Substitutions in a minibinder against a YtkA-like protein

The surface that the binder covered lay on a YtkA-like domain-containing protein from Alphaproteobacteria, represented here by a sequence that may be a single domain. It was a patch of β-strands carrying both charged and nonpolar side chains, together with a loop rich in proline and methionine and the tail of the chain. All structures and binding effects described here were computed, and none was measured.

Target sequence: MTALRLAGALAAAAACLSAGAFAQVGAQAPQAQVKMRAKADVACRPTSTALHYDCTIRLTNARTGEPLGGVTLTVGADMPSMPMMHSVRPVAAPPEPESGSYRARLALEMHGDWALQLNLSGPLRDRVVAIVRFEPGRAESRPGG

Starting binder, a helical miniprotein of 76 residues: SVQDYFERFVYNFKRYGPSEAYIAVMIEEFARELSRRERREVYDKIRDYYEENKDDFDEDEVEFFEDFLREFGEYV

Folding the sequences together gives this model.
Amino acid sequence: MTALRLAGALAAAAACLSAGAFAQVGAQAPQAQVKMRAKADVACRPTSTALHYDCTIRLTNARTGEPLGGVTLTVGADMPSMPMMHSVRPVAAPPEPESGSYRARLALEMHGDWALQLNLSGPLRDRVVAIVRFEPGRAESRPGG
Amino acid sequence: SVQDYFERFVYNFKRYGPSEAYIAVMIEEFARELSRRERREVYDKIRDYYEENKDDFDEDEVEFFEDFLREFGEYV
């Protein structure tokens, strides 16, 4: 077990925590590592090609809200109602000039609810799922994701 | 069938990981497509799967199943 178990603790109480020799509980106090998690906001819009959508993905640090730039992002998709029958190979989502923004072109097999699998690597490693309902002429992100 | 819904749930869990994002979508589908008895049956299958594998799950996976069962339990 690592000493990095301070999950969600924002300020490590690093200042002056040299426990005096008198207060030694020899137990490893687990210091939870703050696991950096991403939050994603996905907005897709139709293109002139049916079933093709341009998606903008905004990644932020789930704890701080700061934009996450420099991420290598890929976007896979399948339908939670029919996952073994309809899936899309992951595509790269290159960054846009605004830090934390990424763009992917999705080519879907049909309309309906799709789970977008956002795989992040680089400065952090995470997997984020967003649900988007794709319709002719519109796309709507589902709450909860 | 109930078995098909259960198997798809497990497949989705393995494919998407312990993502909270799709819990609501799956519960909405189960509540829409299954009778109360069928919802109880799929609930029991998912709970049994979770209990059988719980020792091999990490913290995020445990939280996922606990959240799903708590929320879906209101529909059975």

The starting design could not be placed on the target with confidence. It served as the initial running best. Each mutant was built on the running best of the moment and compared with it.

The first mutant combined Y22→R and E29→Q in the binder's helix 2, and was inferior by the score. It lost an aromatic ring and became more positively charged, but with no reliable placement before or after, no contact could account for the decline. Both substitutions were dropped.

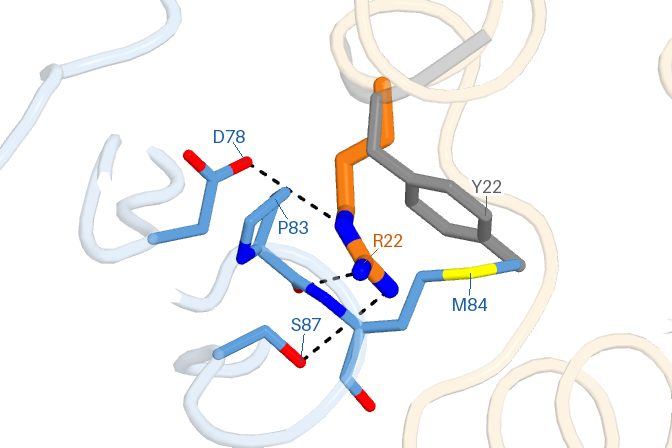
Y22→R near target D78, P83, M84 and S87, with the old binder laid onto the new pose; in the close-ups, old side chains are gray, new ones orange and target residues blue. Throughout, dashed lines are the polar contacts of just the one model drawn; a bond that most other predictions lack is treated as absent in the text.

R8→W with R15→H, both in helix 1, was predicted to bind more weakly. Rings replaced two long, positively charged side chains. The binder's position stayed uncertain, and the arginines were retained.

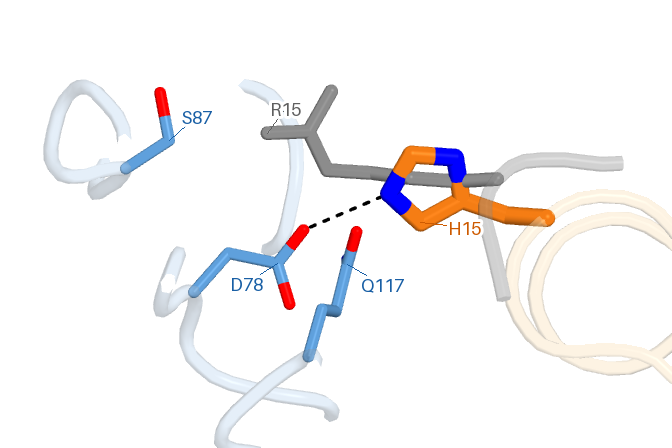
R15→H with target D78, S87 and Q117.

Pairing Y16→R in helix 1 with E28→K in helix 2 gave a mutant inferior by the score. It traded an aromatic and an acidic residue for basic ones, yielded no dependable model of the complex, and was set aside.

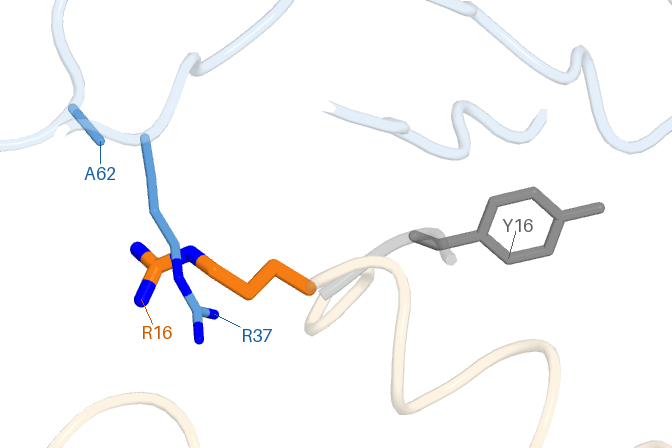
Y16→R near target R37 and A62, with the old binder laid onto the new pose.

M26→S and F30→I, together in helix 2, weakened predicted binding. Both reduced nonpolar bulk, which can loosen a small helical bundle, though there was no trustworthy interface against which to check that idea. Neither was kept.

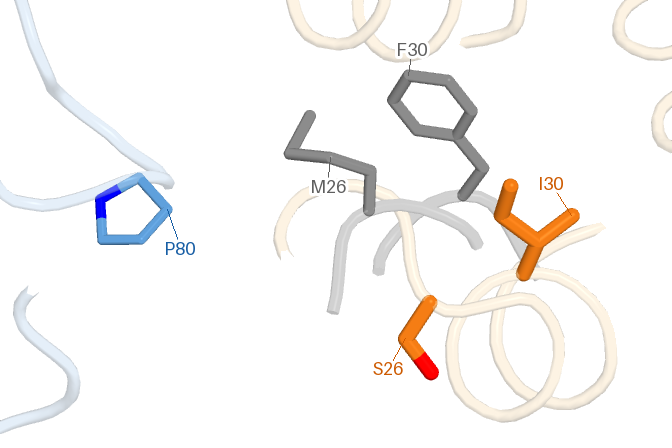
M26→S and F30→I with target P80.

I23→K, alone in helix 2, was also inferior by the score. Putting a charge in place of a branched hydrocarbon left the docking unresolved, so the cause was unclear. Isoleucine stayed.

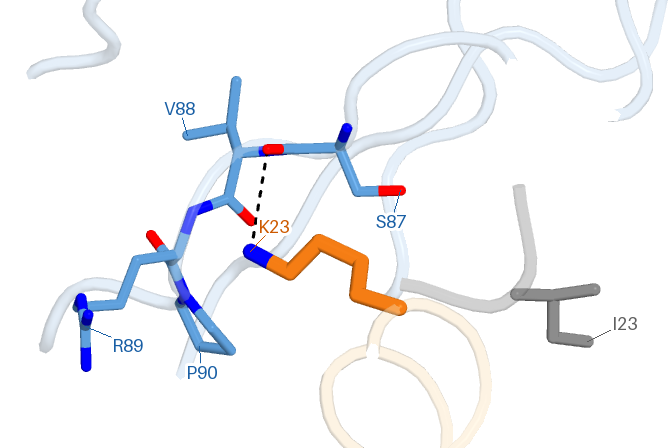
I23→K near target S87, V88, R89 and P90, with the old binder laid onto the new pose.

E20→D in helix 2 left the score essentially level. The side chain kept its charge while becoming a carbon shorter, and the binder still had no settled position. The running best did not change.

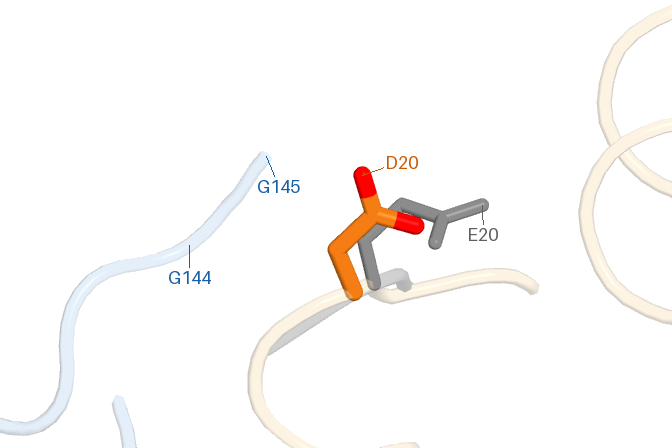
E20→D near target G144 and G145, with the old binder laid onto the new pose.

A mutant carrying E29→K in helix 2 and D60→E in helix 4 was predicted to bind more weakly. One substitution reversed a charge and the other lengthened an acid. Without a credible complex, neither could be blamed, and both were discarded.

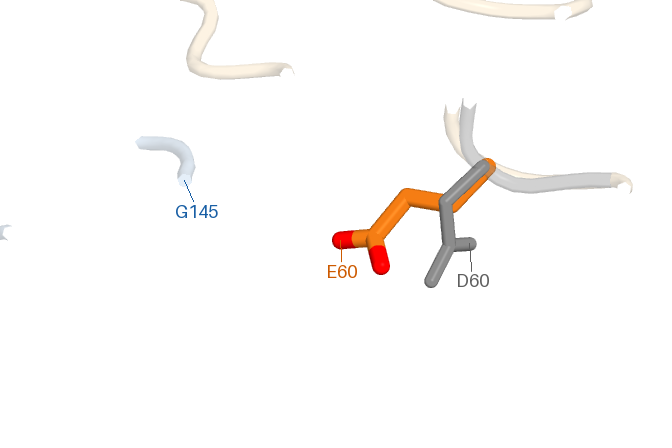
D60→E near target G145, with the old binder laid onto the new pose.

V25→Y in helix 2 was superior by the score and became the running best. The binder now had a well-defined position, with its Y25 lying against target P80, D113 and I131. Tyrosine reaches much farther than valine, and its flat ring suits proline and isoleucine while its polar tip tolerates an acidic neighbor. That fit probably anchored the helix. In the same model, the binder's helix 1 ran along the target from D78 to M84.

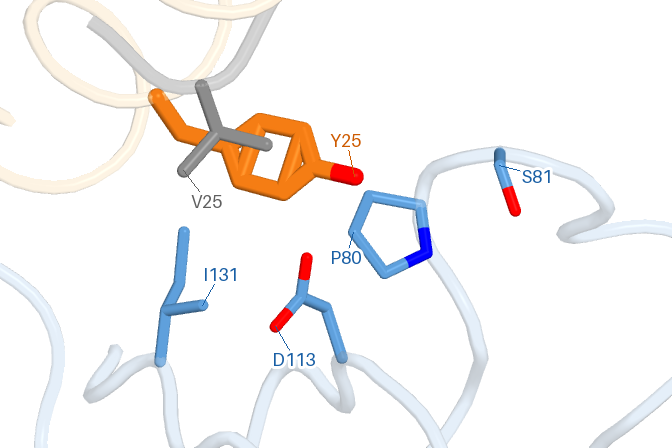
V25→Y with target P80, S81, D113 and I131.

Y11→P with N12→I in helix 1 was far inferior by the score. In the running best, binder Y11 had rested on target P83 and M84, while N12 had hydrogen bonded to the backbone of P80 and touched P83. The mutant could no longer be placed reliably. Proline tends to break a helix, and an isoleucine side chain cannot hydrogen bond, so either could have done the damage.

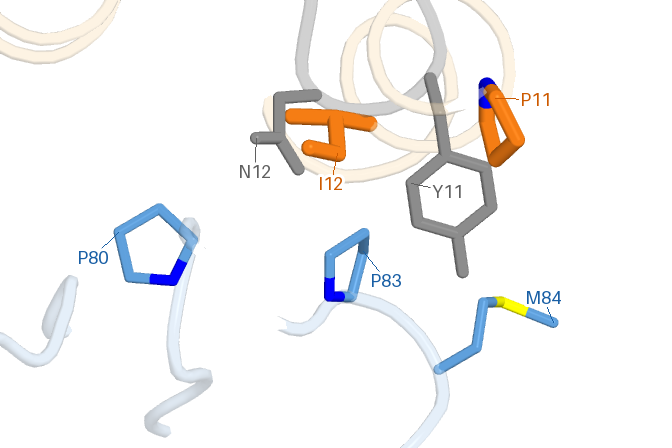
N12→I and Y11→P with target P80, P83 and M84.

R8→S in helix 1 and E29→T in helix 2 were together predicted to bind much more weakly. Binder R8 had hydrogen bonded to the backbone of target S81 and stretched along S81 and P83, whereas E29 had only grazed S81. The mutant lost its defined position. Serine's short reach at position 8 was the likelier cause, although the pairing left that unproven.

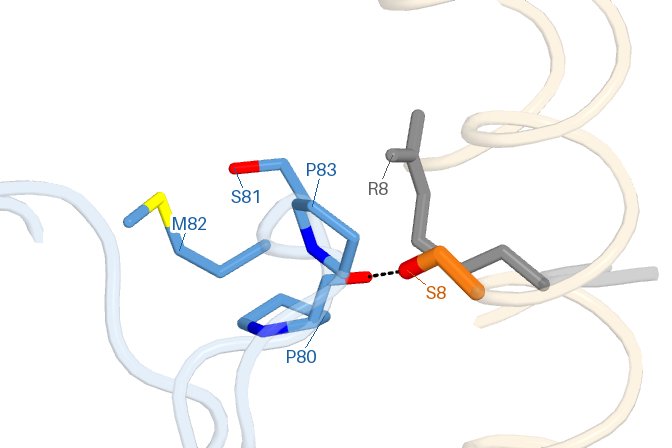
R8→S with target P80, S81, M82 and P83.

R15→F, alone in helix 1, was far inferior by the score. Binder R15 had formed a salt bridge with target D78, and its backbone had hydrogen bonded to target R127. Phenylalanine offers nothing to a carboxylate, and with it the placement became uncertain. This suggested that the charge pair helped hold the binder in place.

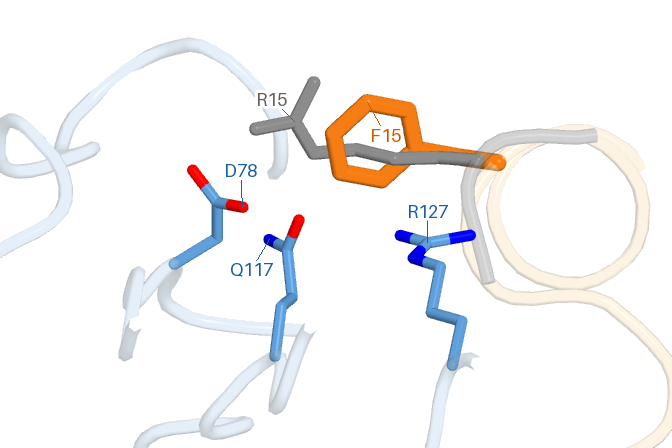
R15→F with target D78, Q117 and R127.

Combining N12→E in helix 1 with Y25→R in helix 2 made predicted binding much weaker, and no dependable complex remained. Glutamate cannot donate a hydrogen bond as asparagine presumably did to the backbone of target P80. Arginine might in principle have paired with target D113, but it lacked the ring that had covered P80 and I131. The two effects could not be separated.

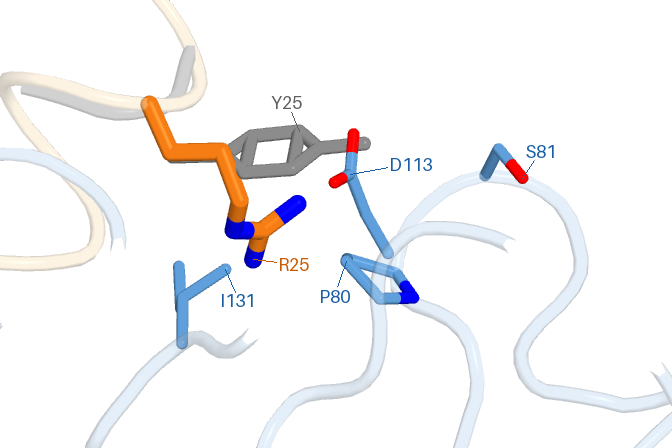
Y25→R with target P80, S81, D113 and I131, the mutant laid onto the earlier design's pose.

R15→I was inferior by the score. Like phenylalanine, isoleucine could not replace the salt bridge to target D78, and the model again lost its firm placement. Both an aromatic and an aliphatic residue had now fallen short, pointing to a need for charge. The contacts did not explain why isoleucine cost less.

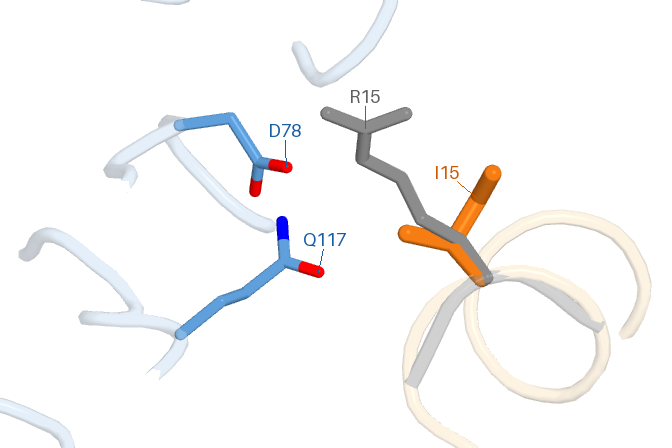
R15→I with target D78 and Q117, the mutant laid onto the earlier design's pose.

Y22→Q with Y25→G, both in helix 2, was predicted to bind far more weakly. Binder Y22 had only brushed target I131, while Y25 had leaned on P80, D113 and I131. The mutant had no clear position. Glycine removed the side chain that had first given a defined complex, and it also destabilizes helices, making it the stronger suspect, though Y22→Q may have contributed. Y25 stayed in the running best.

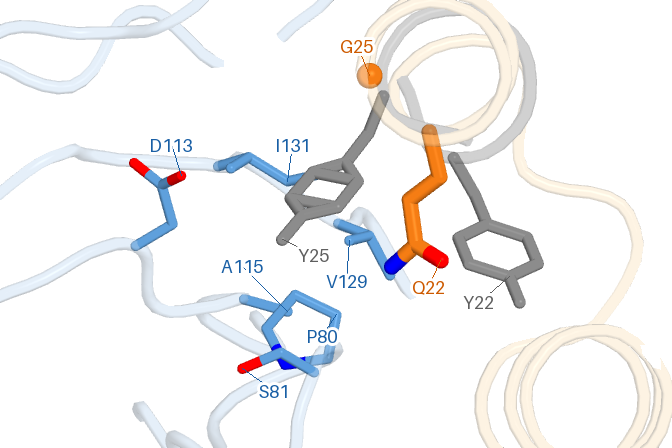
Y25→G and Y22→Q with target P80, S81, D113, A115, V129 and I131, the mutant laid onto the earlier design's pose.

A24→L in helix 2 and F57→L in a binder loop gave a mutant far superior by the score. A24 had made only glancing contact with target P143 and G144, and the longer leucine settled against P143, a natural nonpolar partner. Position 57 had no persistent contact with the target as either residue. Better cover of the target's tail was a plausible reason for the gain, but an effect of L57 on the binder's own fold could not be excluded. Both substitutions joined Y25 in the running best.

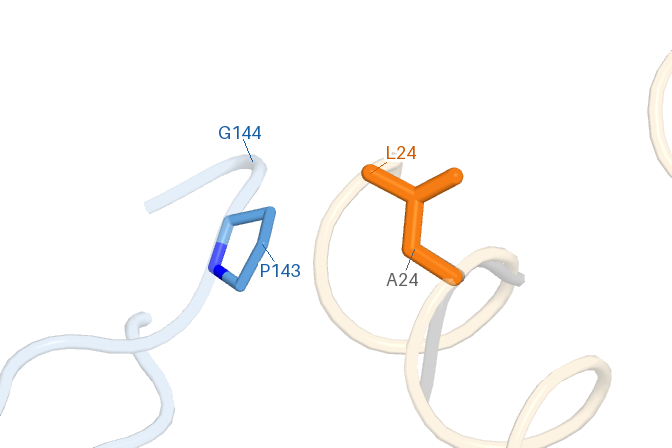
A24→L with target P143 and G144.

D4→Y in helix 1 with E20→D in helix 2 was predicted to bind much more weakly. Binder D4 had made no lasting contact, and Y4 gained a hydrogen bond to the backbone of target S81. Meanwhile E20 had lain against target G144, which the shorter aspartate hardly reached, and the binder shifted. E20→D had been neutral earlier, but in a design with no defined interface, so that result did not clear it here. A new hydrogen bond was no guarantee of improvement, and both substitutions were dropped.

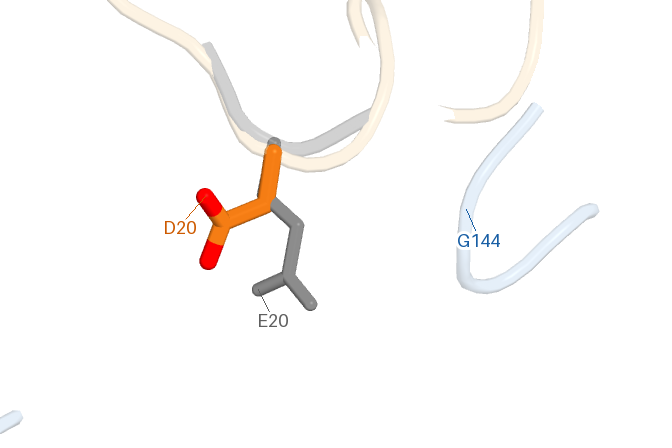
E20→D with target G144.

M26→V in helix 2 with V62→I in helix 4 was predicted to bind more tightly, and both were carried into the running best. Neither position touched the target consistently before or after, so direct contacts did not explain the gain. The binder did move on the target, perhaps because these nonpolar exchanges adjusted how its helices fitted together. Valine kept position 26 hydrophobic, unlike the serine tried earlier, but each had come with a second substitution.

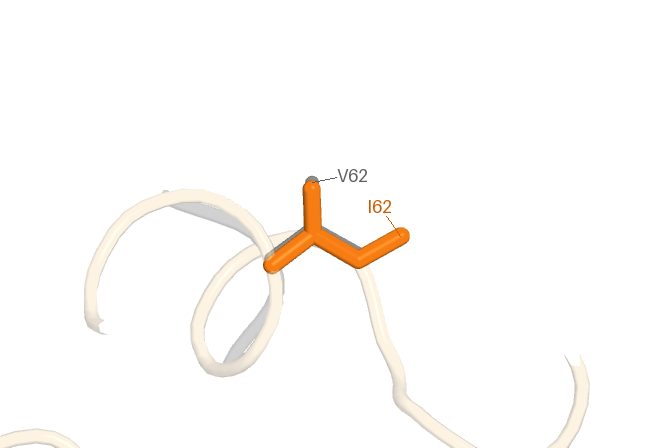
V62→I, with no target residue close enough to be drawn.

The helix 2 pair A21→S and E28→I was far inferior by the score. Binder A21 had nestled against target I131 and G144, and serine instead hydrogen bonded to the backbone of I131. Binder E28 had formed a salt bridge with target R142, which isoleucine scarcely touched, and the binder shifted. Losing the charge pair, putting a hydroxyl in a snug spot, or both may have been responsible. A21 and E28 were retained.

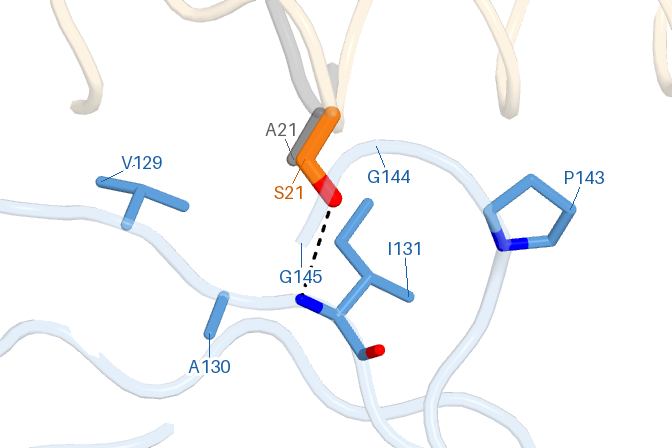
A21→S with target V129, A130, I131, P143, G144 and G145.

R15→Y in helix 1 was predicted to bind more weakly. Tyrosine preserved the backbone hydrogen bond to target R127 and lay against D78 and Q117, but the salt bridge was gone and the binder moved. As with phenylalanine and isoleucine, an uncharged side chain apparently could not make up for arginine's pairing with D78, so R15 stayed.

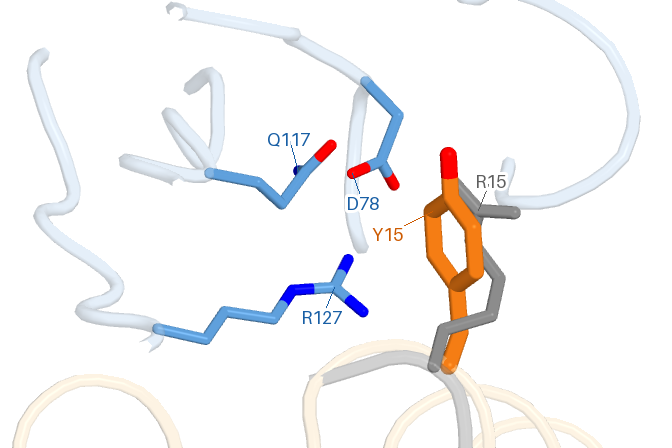
R15→Y with target D78, Q117 and R127.

The best design overall carried A24→L, V25→Y, M26→V, F57→L and V62→I. It was far superior to the start by the score, and its interface was predicted with confidence.

Final binder: SVQDYFERFVYNFKRYGPSEAYILYVIEEFARELSRRERREVYDKIRDYYEENKDDLDEDEIEFFEDFLREFGEYV

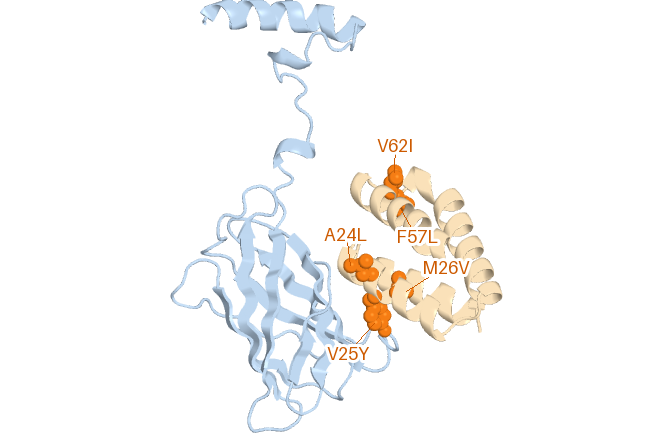
The whole final complex, with the target pale blue, the binder pale orange and the side chains that differ from the start shown as orange spheres.

On this target, the predictions favored a large aromatic residue at binder position 25, covering target P80, D113 and I131, and a positive charge at position 15, facing target D78. Single substitutions supported both preferences. Around them in the final model, binder Y16 hydrogen bonded to D78 and lay against it and P80, A115, Q117 and V129, while binder Y22 rested on P80 and S19 on V129.

The other preferences were less certain, as they came from paired substitutions and modelled contacts. Along the target's proline-rich loop, the predictions favored side chains able to hydrogen bond to the backbone, binder R8 for S81 and N12 for P80, with the ring of Y11 over P83 and M84. Toward the target's tail, they favored a small nonpolar residue at position 21 against I131 and G144, a larger one at 24 against P143, and an acid at 28 opposite R142. A further acid, binder D60, formed salt bridges with target K35 and R37.

The predictions disfavored uncharged replacements for R15, as well as mutants that removed the ring at 25, put proline in helix 1 or gave up the acid at 28. They also disfavored mutants that gained a hydrogen bond while weakening established contacts.